Mutating a minibinder against Hsp20

The target is heat-shock protein Hsp20 from Acidobacteriota.

Target sequence: MSRKRVLIRRYAGEVKYRRPSGPLWEPAADIYKTSEGWVIKLDLAGVRPDDLEVLIVGDELIVRGVRRDSFINEGWSYYQLEITYSRFERAISIPCDWTQACIRSESREGWLIVHITCDK

Starting binder: GLSWVVWFRLRAPNARVRYRIVKDDDGNLYATILEADTDDDDGPVAAIVVVADDGEDVDLDDLDEDDWEEVDVDLDD

Predicted starting complex, target first:
């Protein structure tokens, strides 16, 4: 029997969301409105699934994490480096009642694709 | 009115969660999970935090996986 688990933690109190300090990469995102709701496609090339998270804070969906340079480079000299390997954050505002929603993610070809169905 | 925040971490790259935030008669907020699915059997589908605006402050960056209540969800289809 397949077992699906959701971790739940409830706090009484005000939640402080603190923006990360230091270098910050902002992934590009496309937002589509569909007959079923919303689709958000983020360019997260090189980001491992274990290194990203999706948050809902207030009325925004926030995708954040870190892009690590895991490309093996022992014995190499760097000549030109342009790819940013740092923490990242992208905040996305869509008209959605976040008190009741279905959020579905999929990862392919370096994209994170988030499907959102919500009443409103 | 009430303030609330949902911290929602999808634990698997291909995951789906349907939820509803519910307020009880005492004013406490909590999540009701209606559906959860993933193609990865090794871990939880998502982590959800619901905070009511009447207690101590919570720093989302300090949350520990050991503080999480695990909920098993069966699919109704």
């Amino acid at each position: 029997m397949s077992r699906k688990r959701v971790l739940i933690r409830r706090y009484a109190g005000e939640v402080k969301y603190r923006r990360p300090s230091g270098p910050l990469w902002e992934p590009a995102a496309d937002i589509y409105k569909t007959s079923e709701g919303w689709v958000i496609k983020l360019d997260l090339a090189g980001v491992r699934p274990d290194d990203l998270e999706v948050l809902i804070v207030g009325d925004e969906l926030i995708v954040r994490g870190v892009r690590r340079d895991s490309f093996i480079n022992e014995g190499w000299s760097y000549y030109q480096l342009e790819i940013t390997y740092s923490r990242f954050e992208r905040a996305i505002s869509i008209p959605c009642d976040w008190t009741q929603a279905c959020i579905r993610s999929e990862s392919r070809e370096g994209w994170l694709i988030v499907h959102i169905t919500c009443d409103k | 009115g009430l303030s609330w925040v949902v911290w929602f971490r999808l634990r698997a790259p291909n995951a789906r969660v349907r939820y509803r935030i519910v307020k009880d008669d005492d004013g406490n907020l909590y999540a009701t999970i209606l559906e959860a699915d993933t193609d990865d059997d090794d871990g939880p589908v998502a982590a959800i935090v619901v905070v009511a605006d009447d207690g101590e402050d919570v720093d989302l960056d300090d949350l520990d996986e050991d503080d999480w209540e695990e909920v098993d969800v069966d699919l109704d289809d």

Every structure and binding outcome here was computed, not measured.

1. Engagement of the target by the W4F, R16V, A47M, D67E variant was predicted to intensify, making it the baseline. Met47 packed against target Leu7, which alanine had hardly reached, and the longer Glu67 formed a salt bridge with target Arg9. Phe4 stayed against target Trp98 and Thr99, while Val16 removed a positive charge beside target Arg104. Any of these could have helped.

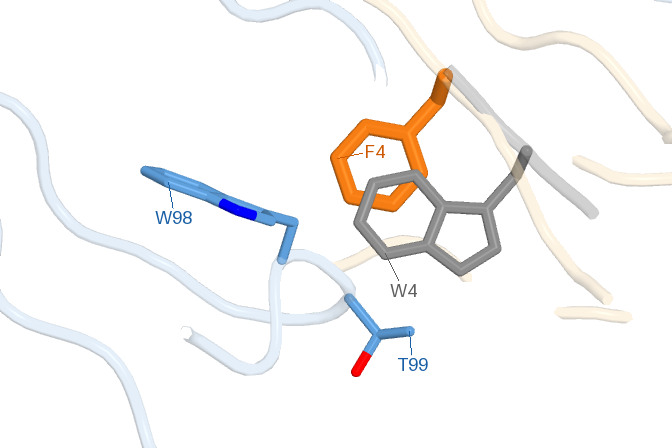
W4F by target Trp98 and Thr99, with the old side chain gray (overlaid on the new pose), the new one orange and target residues blue. Here and below, any dashes link polar atoms that lie close in one sampled model; the description keeps to bonds found in a majority of the models.

2. For binding to the target, V51T, W68F and D72E together were predicted to be beneficial, and all were kept. Glu72 reached a salt bridge with target Arg3 that the baseline's aspartate lacked, a plausible source of the gain. Phe68 covered target Leu7, Ile8 and Arg9 as tryptophan had. Thr51 retained Gly13 but let go of target Tyr11, Glu14 and Val15.

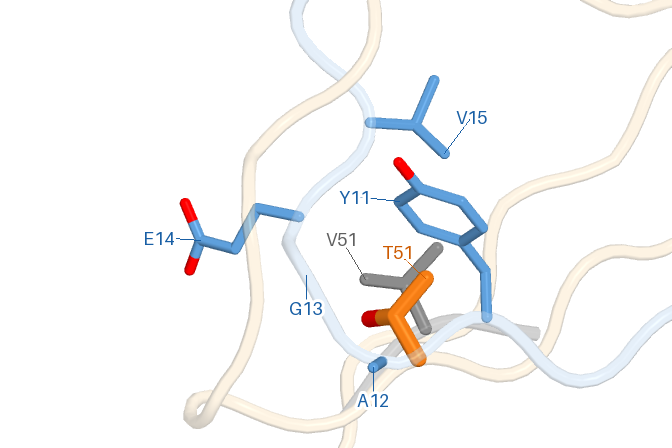
V51T beside target Tyr11 through Val15.

3. Versus the baseline, the F8L, I21L, A46F, E67N variant was probably the weaker binder, and it was dropped. Phe46 lost alanine's backbone hydrogen bond to target Leu7, perhaps because its bulk disturbed strand pairing. Leu8 traded target Ile56 for Val54, Leu21 preserved the contacts with target Thr99, and Asn67 gained a backbone-mediated bond to target Arg9.

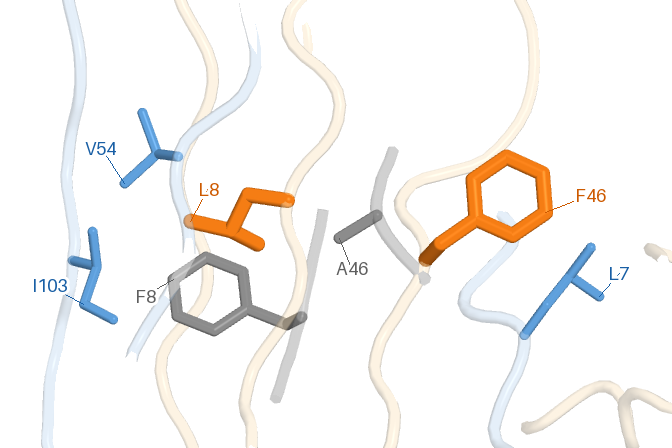
F8L and A46F near target Leu7, Val54 and Ile103, with the old binder overlaid on the new pose.

4. The binder bearing V16R, D54N and E72D was predicted to engage the target less tightly than the baseline, which stayed. The shorter Asp72 gave up the salt bridge to target Arg3, and Asn54 lost a backbone bond to target Ala12. Arg16 added packing on target Cys102 but restored a possibly unfavorable positive charge beside target Arg104.

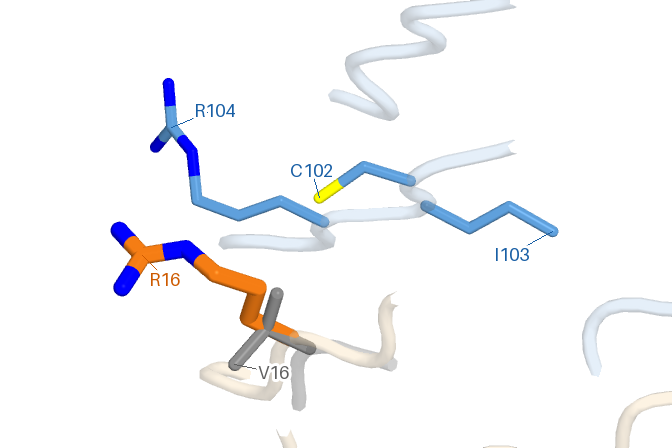
V16R beside target Cys102, Ile103 and Arg104.

5. Modelled engagement by the V17T, R18L, I48T, E72H variant waned sharply, leaving no reliable complex to carry forward. In the baseline, binder Val17 paired with target Ile103, while binder Ile48 packed on target Val6 and paired with Leu7 and Arg9. Threonine put a polar group into both strands, which may have been costly, and His72 removed the acid facing target Arg3.

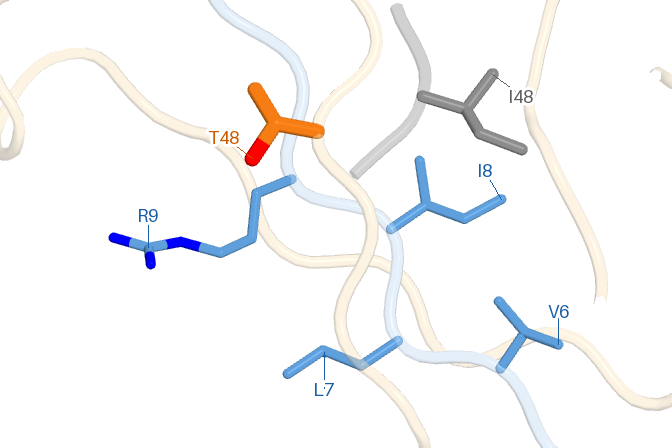
I48T beside target Val6 through Arg9.

6. For binding, the combination of A12S, R18V, Y19S and M47A was predicted to be very harmful, and it was discarded. No dependable pose emerged. Binder Tyr19 had packed on target Ala101 and hydrogen-bonded to the backbone of target Trp98, a reach serine cannot match. Ala47 also removed the side chain that had covered target Leu7.

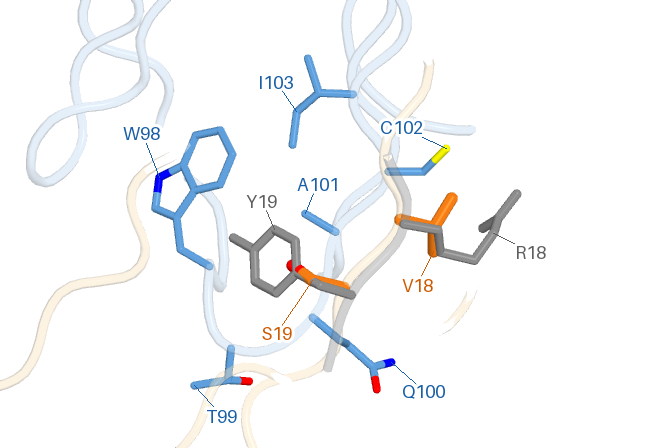
Y19S and R18V near target Trp98 through Ile103, placed on the earlier pose.

7. Versus the baseline, the F8P, R20W, E65Q variant was probably a far weaker binder, with no trustworthy placement, and was set aside. Binder Phe8 had packed on target Ile56 and Ile103. Proline lacks both that aromatic surface and the backbone NH used in strand pairing, making it the likeliest culprit, although the mutations facing target Gln100 and Leu7 were not tested separately.

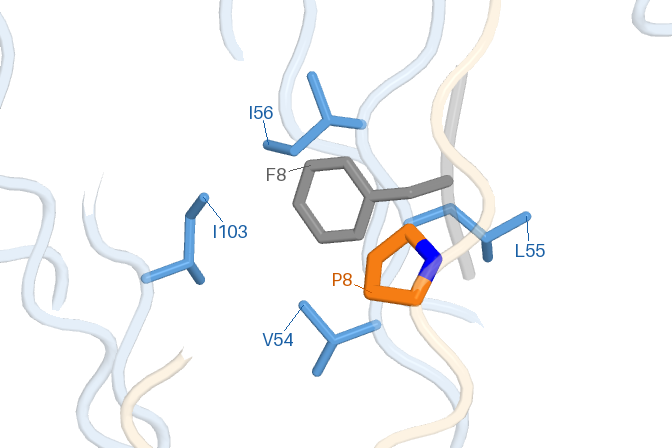
F8P near target Val54, Leu55, Ile56 and Ile103, placed on the earlier pose.

8. The binder bearing T38S, A52G and L60F was predicted to engage the target more tightly, and became the baseline. Phe60 offered a larger hydrophobic face to the same target residues as leucine: Val15, Tyr17 and Leu55. Gly52 added a backbone bond to target Ala12, as did binder Asp53, perhaps because glycine freed the loop. Ser38 kept the bond to target Lys4.

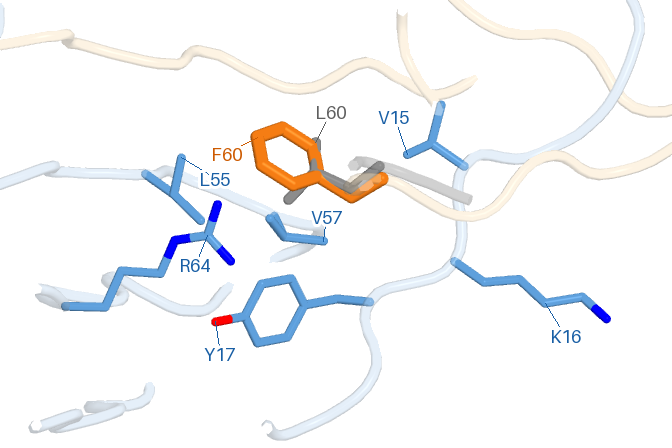
L60F among target Val15, Lys16, Tyr17, Leu55, Val57 and Arg64.

9. Engagement by the L10F, V16T, Y19G, M47E variant waned steeply in the prediction, and it was rejected without a credible pose. Gly19 stripped away the ring that had lain on target Trp98 and Ala101, and Glu47 put a charge where methionine had met target Leu7. Those losses could have masked any effect of Phe10 near target Val54 or Thr16 near target Arg104.

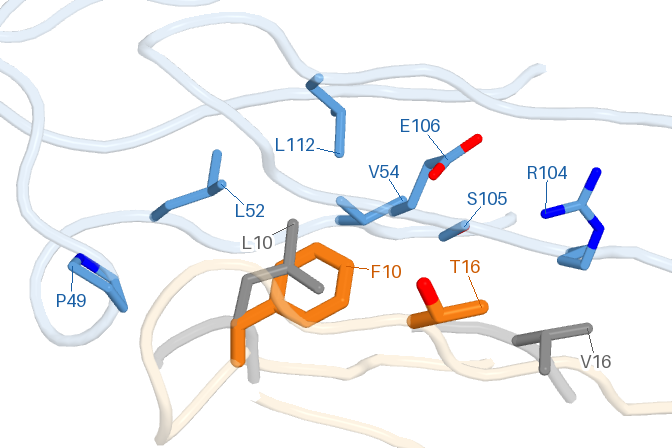
L10F and V16T near target Val54, Arg104 and Ser105.

10. For binding, Y19F, M47F, I48K and V58I were jointly predicted to be severely harmful, so the baseline stood. The complex could not be modelled reliably. Lys48 put a charge in place of the hydrophobic partner of target Val6, on an already arginine-rich strand. Phe19 also lacked the hydroxyl that had bonded to the backbone of target Trp98.

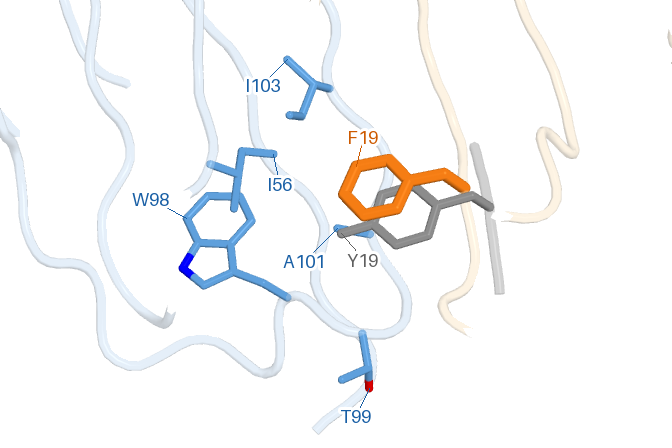
Y19F near target Ile56, Trp98, Thr99, Ala101 and Ile103.

11. Versus the baseline, the I48H, E56Y, E70L variant was probably much the weaker binder, and was not kept. His48 held the backbone bond to target Arg9 but lost the one to Leu7 and the packing on Val6. Leu70 still touched target Arg5 but could not form glutamate's salt bridge. A new backbone bond from Tyr56 to target Lys16 apparently did not compensate.

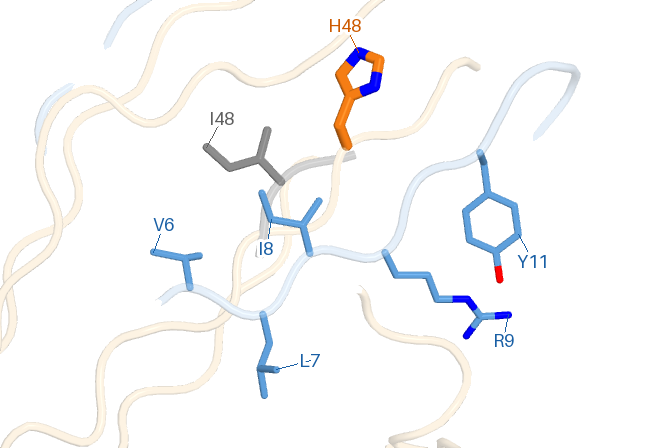
I48H beside target Val6 through Arg9 and Tyr11.

12. The binder bearing F4W, V16R, R18S and I48V was predicted to engage the target far less tightly, and was abandoned with no convincing pose. Trp4 and Arg16 had been tolerated in the starting design, so suspicion fell on Ser18, facing target Cys102, and Val48, facing target Val6. Even trimming isoleucine by one carbon may have loosened the fit.

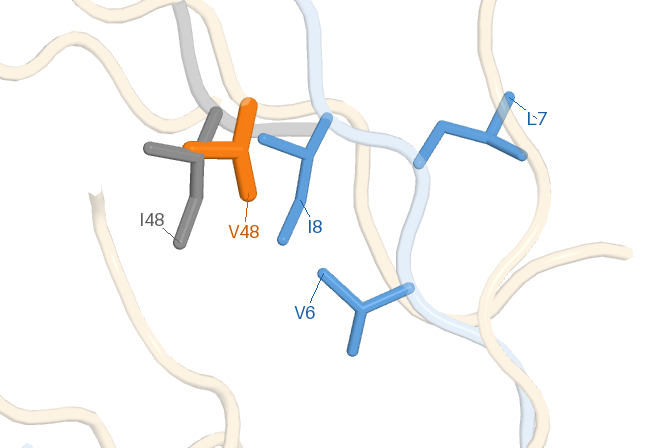
I48V beside target Val6, Leu7 and Ile8, placed on the earlier pose.

13. Predicted engagement by the F4M, R20K, G52L, E72G variant waned, and the baseline was retained. Gly72 forfeited the salt bridge to target Arg3, Lys20 the hydrogen bond to target Gln100, and Leu52 the backbone bond to target Ala12. Met4 exchanged target Thr99 for Trp98. The lost polar contacts plausibly added up.

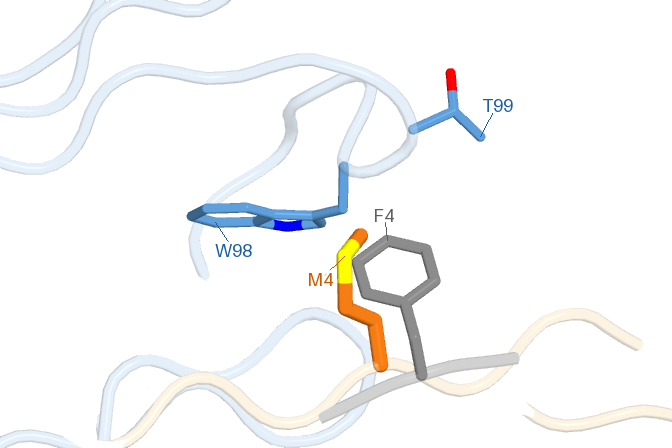
F4M beside target Trp98 and Thr99.

14. For binding, N14S, G43A, D54N and D57E were together predicted to be about inconsequential, and were not adopted. Ser14 still touched target Glu106, Ala43 stayed peripheral, and this time Asn54 kept the backbone bond to target Ala12. Glu57 lost a hydrogen bond to target Glu14 but preserved both the salt bridge with target Lys16 and the like-charge encounter with Glu14.

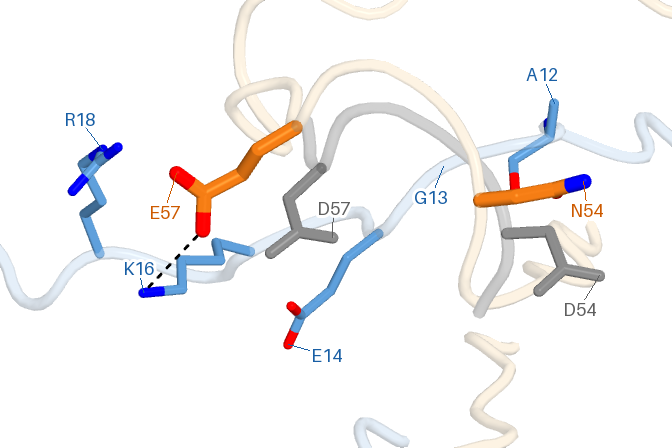
D57E and D54N near target Ala12, Gly13, Glu14, Lys16 and Arg18.

15. Versus the baseline, the V5S, W7A, F8L, L10F variant was probably the stronger binder, and replaced it. Leu10 had packed only on target Val54, whereas Phe10 paired with that residue's backbone and also reached target Ile103, Arg104 and Ser105. Leu8 moved its backbone pairing to target Ile56, and the replaced Val5 and Trp7 had made little contact. Both F8L and L10F had appeared in weaker variants, so the accompanying mutations seemed to matter.

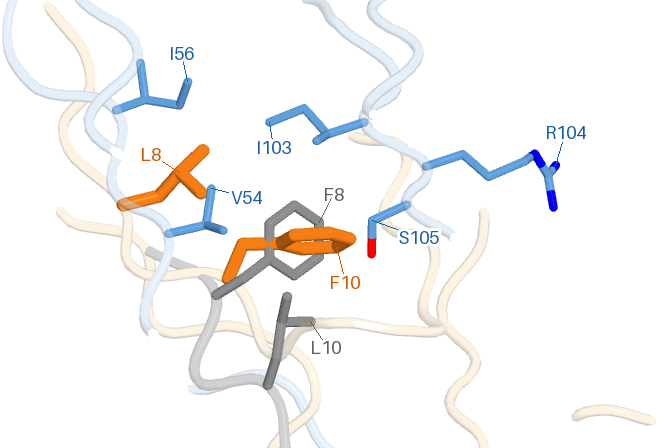
L10F and F8L near target Val54, Ile56 and Ile103 through Ser105, with the old binder overlaid on the new pose.

16. The binder bearing R9A, N14H, Y19F and D57Q was predicted to engage the target much less tightly, and was dropped with its placement unresolved. Ala9 removed the arginine that had salt-bridged target Glu53 and packed on Leu55. Phe19 again lacked the hydroxyl for target Trp98, and His14 replaced a hydrogen-bond partner of target Ser107. The blame could not be divided among them.

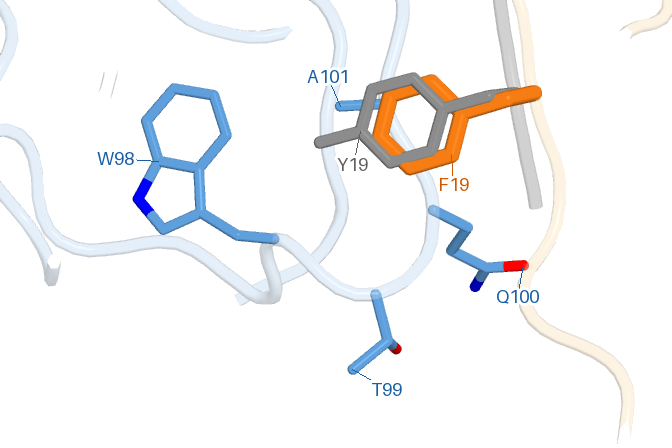
Y19F near target Trp98 through Ala101, placed on the earlier pose.

17. Engagement by the V6A, A15N, P44M, D54N variant was computed to wane, leaving the baseline in place. Met44 kept proline's contact with target Arg5 but lost Leu7, and binder Phe10 slipped off target Ser105. These losses may have outweighed Asn15's extra bond to Ser105. Contacts at binder positions 6 and 54 changed little.

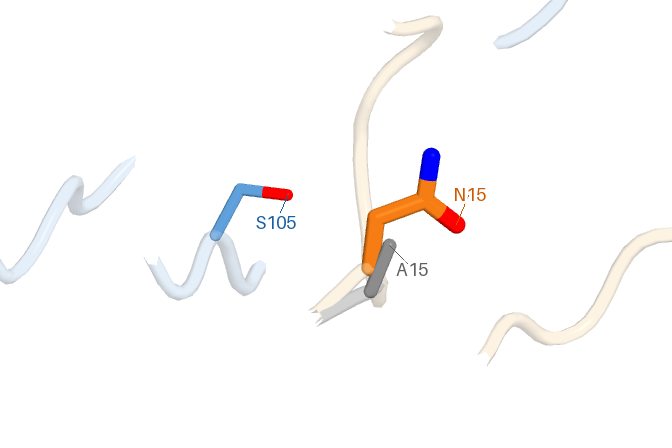
A15N beside target Ser105.

18. For binding, L2P, R18E, D54P and E56A were collectively predicted to be beneficial, giving a new baseline with a shifted pose. Glu18 packed against target Arg104, where arginine had set like charges together, so relieved repulsion was a plausible contributor. Pro2 gained packing on target Gly58, Asp59 and Trp98. Pro54 swapped target Ala12 for Gly58, and Ala56 met target Val15. The binder's second strand slid along the target, pairing Tyr19 with target Ile103 instead of Ala101.

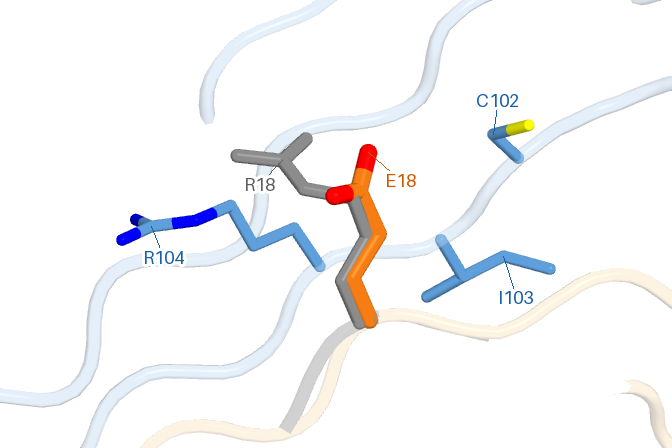
R18E near target Cys102, Ile103 and Arg104, with the old binder overlaid on the new pose.

19. Versus the baseline, the Y19F, L34F, A36V, D74N variant was probably the weaker binder, and was not kept. Asn74 reduced a salt bridge with target Arg3 to a hydrogen bond. Phe19 preserved tyrosine's contacts with target Ile103. Phe34 gained target Cys102 and Val36 gained target Lys4 and Val6, but binder Ile33 lost Val6, perhaps through crowding.

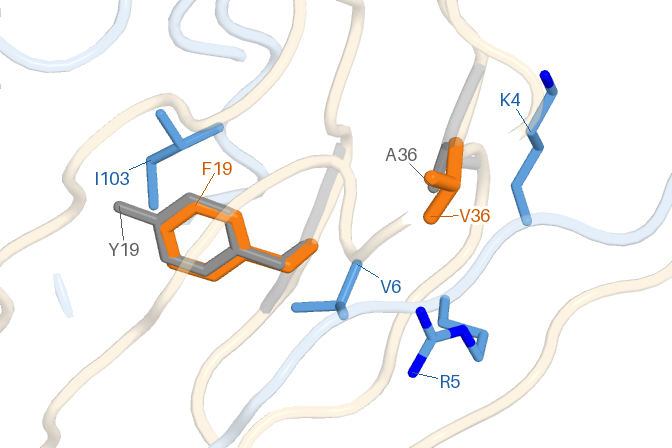
Y19F and A36V near target Lys4, Arg5, Val6 and Ile103.

The best design was variant 18, which had a confidently modelled interface and was predicted to bind far better than the starting design.

Final binder: GPSFSVALRFRAPNAVVEYRIVKDDDGNLYATILEADSDDDDGPVAMIVVTGDPGADVDFDDLDEDEFEEVEVDLDD

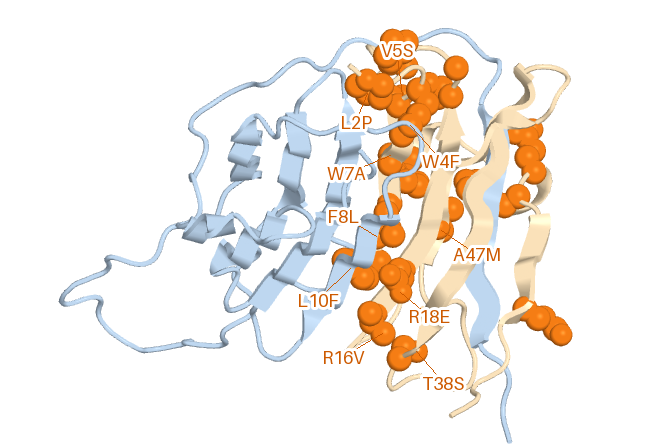
The final complex, with the target pale blue, the binder pale orange and side chains changed from the start as orange spheres.

The predictions favor a binder that pairs its backbone with three stretches of this target: Lys4 to Tyr11, Leu52 to Ile56, and Ile103 to Ser107. Hydrophobic side chains support that pairing, with binder Ile48 on target Val6, Met47 and Phe68 on target Leu7, and Phe10 among target Pro49, Leu52 and Leu112. Every variant replacing binder Ile48 fared far worse, and every one replacing Tyr19 fell behind, though always alongside other mutations.

Around that core, the models favor acids facing the target's basic residues: binder Glu72 and Asp74 at Arg3, Glu70 at Arg5, Glu67 at Arg9, and Glu18 and Glu35 at Arg104. Target Glu53 is instead matched by binder Arg9. The predictions argue against proline within a pairing strand, polar or smaller residues at binder position 48, loss of the tyrosine at 19, positive charge beside target Arg104, and shortening or neutralizing the acids that reach target Arg3.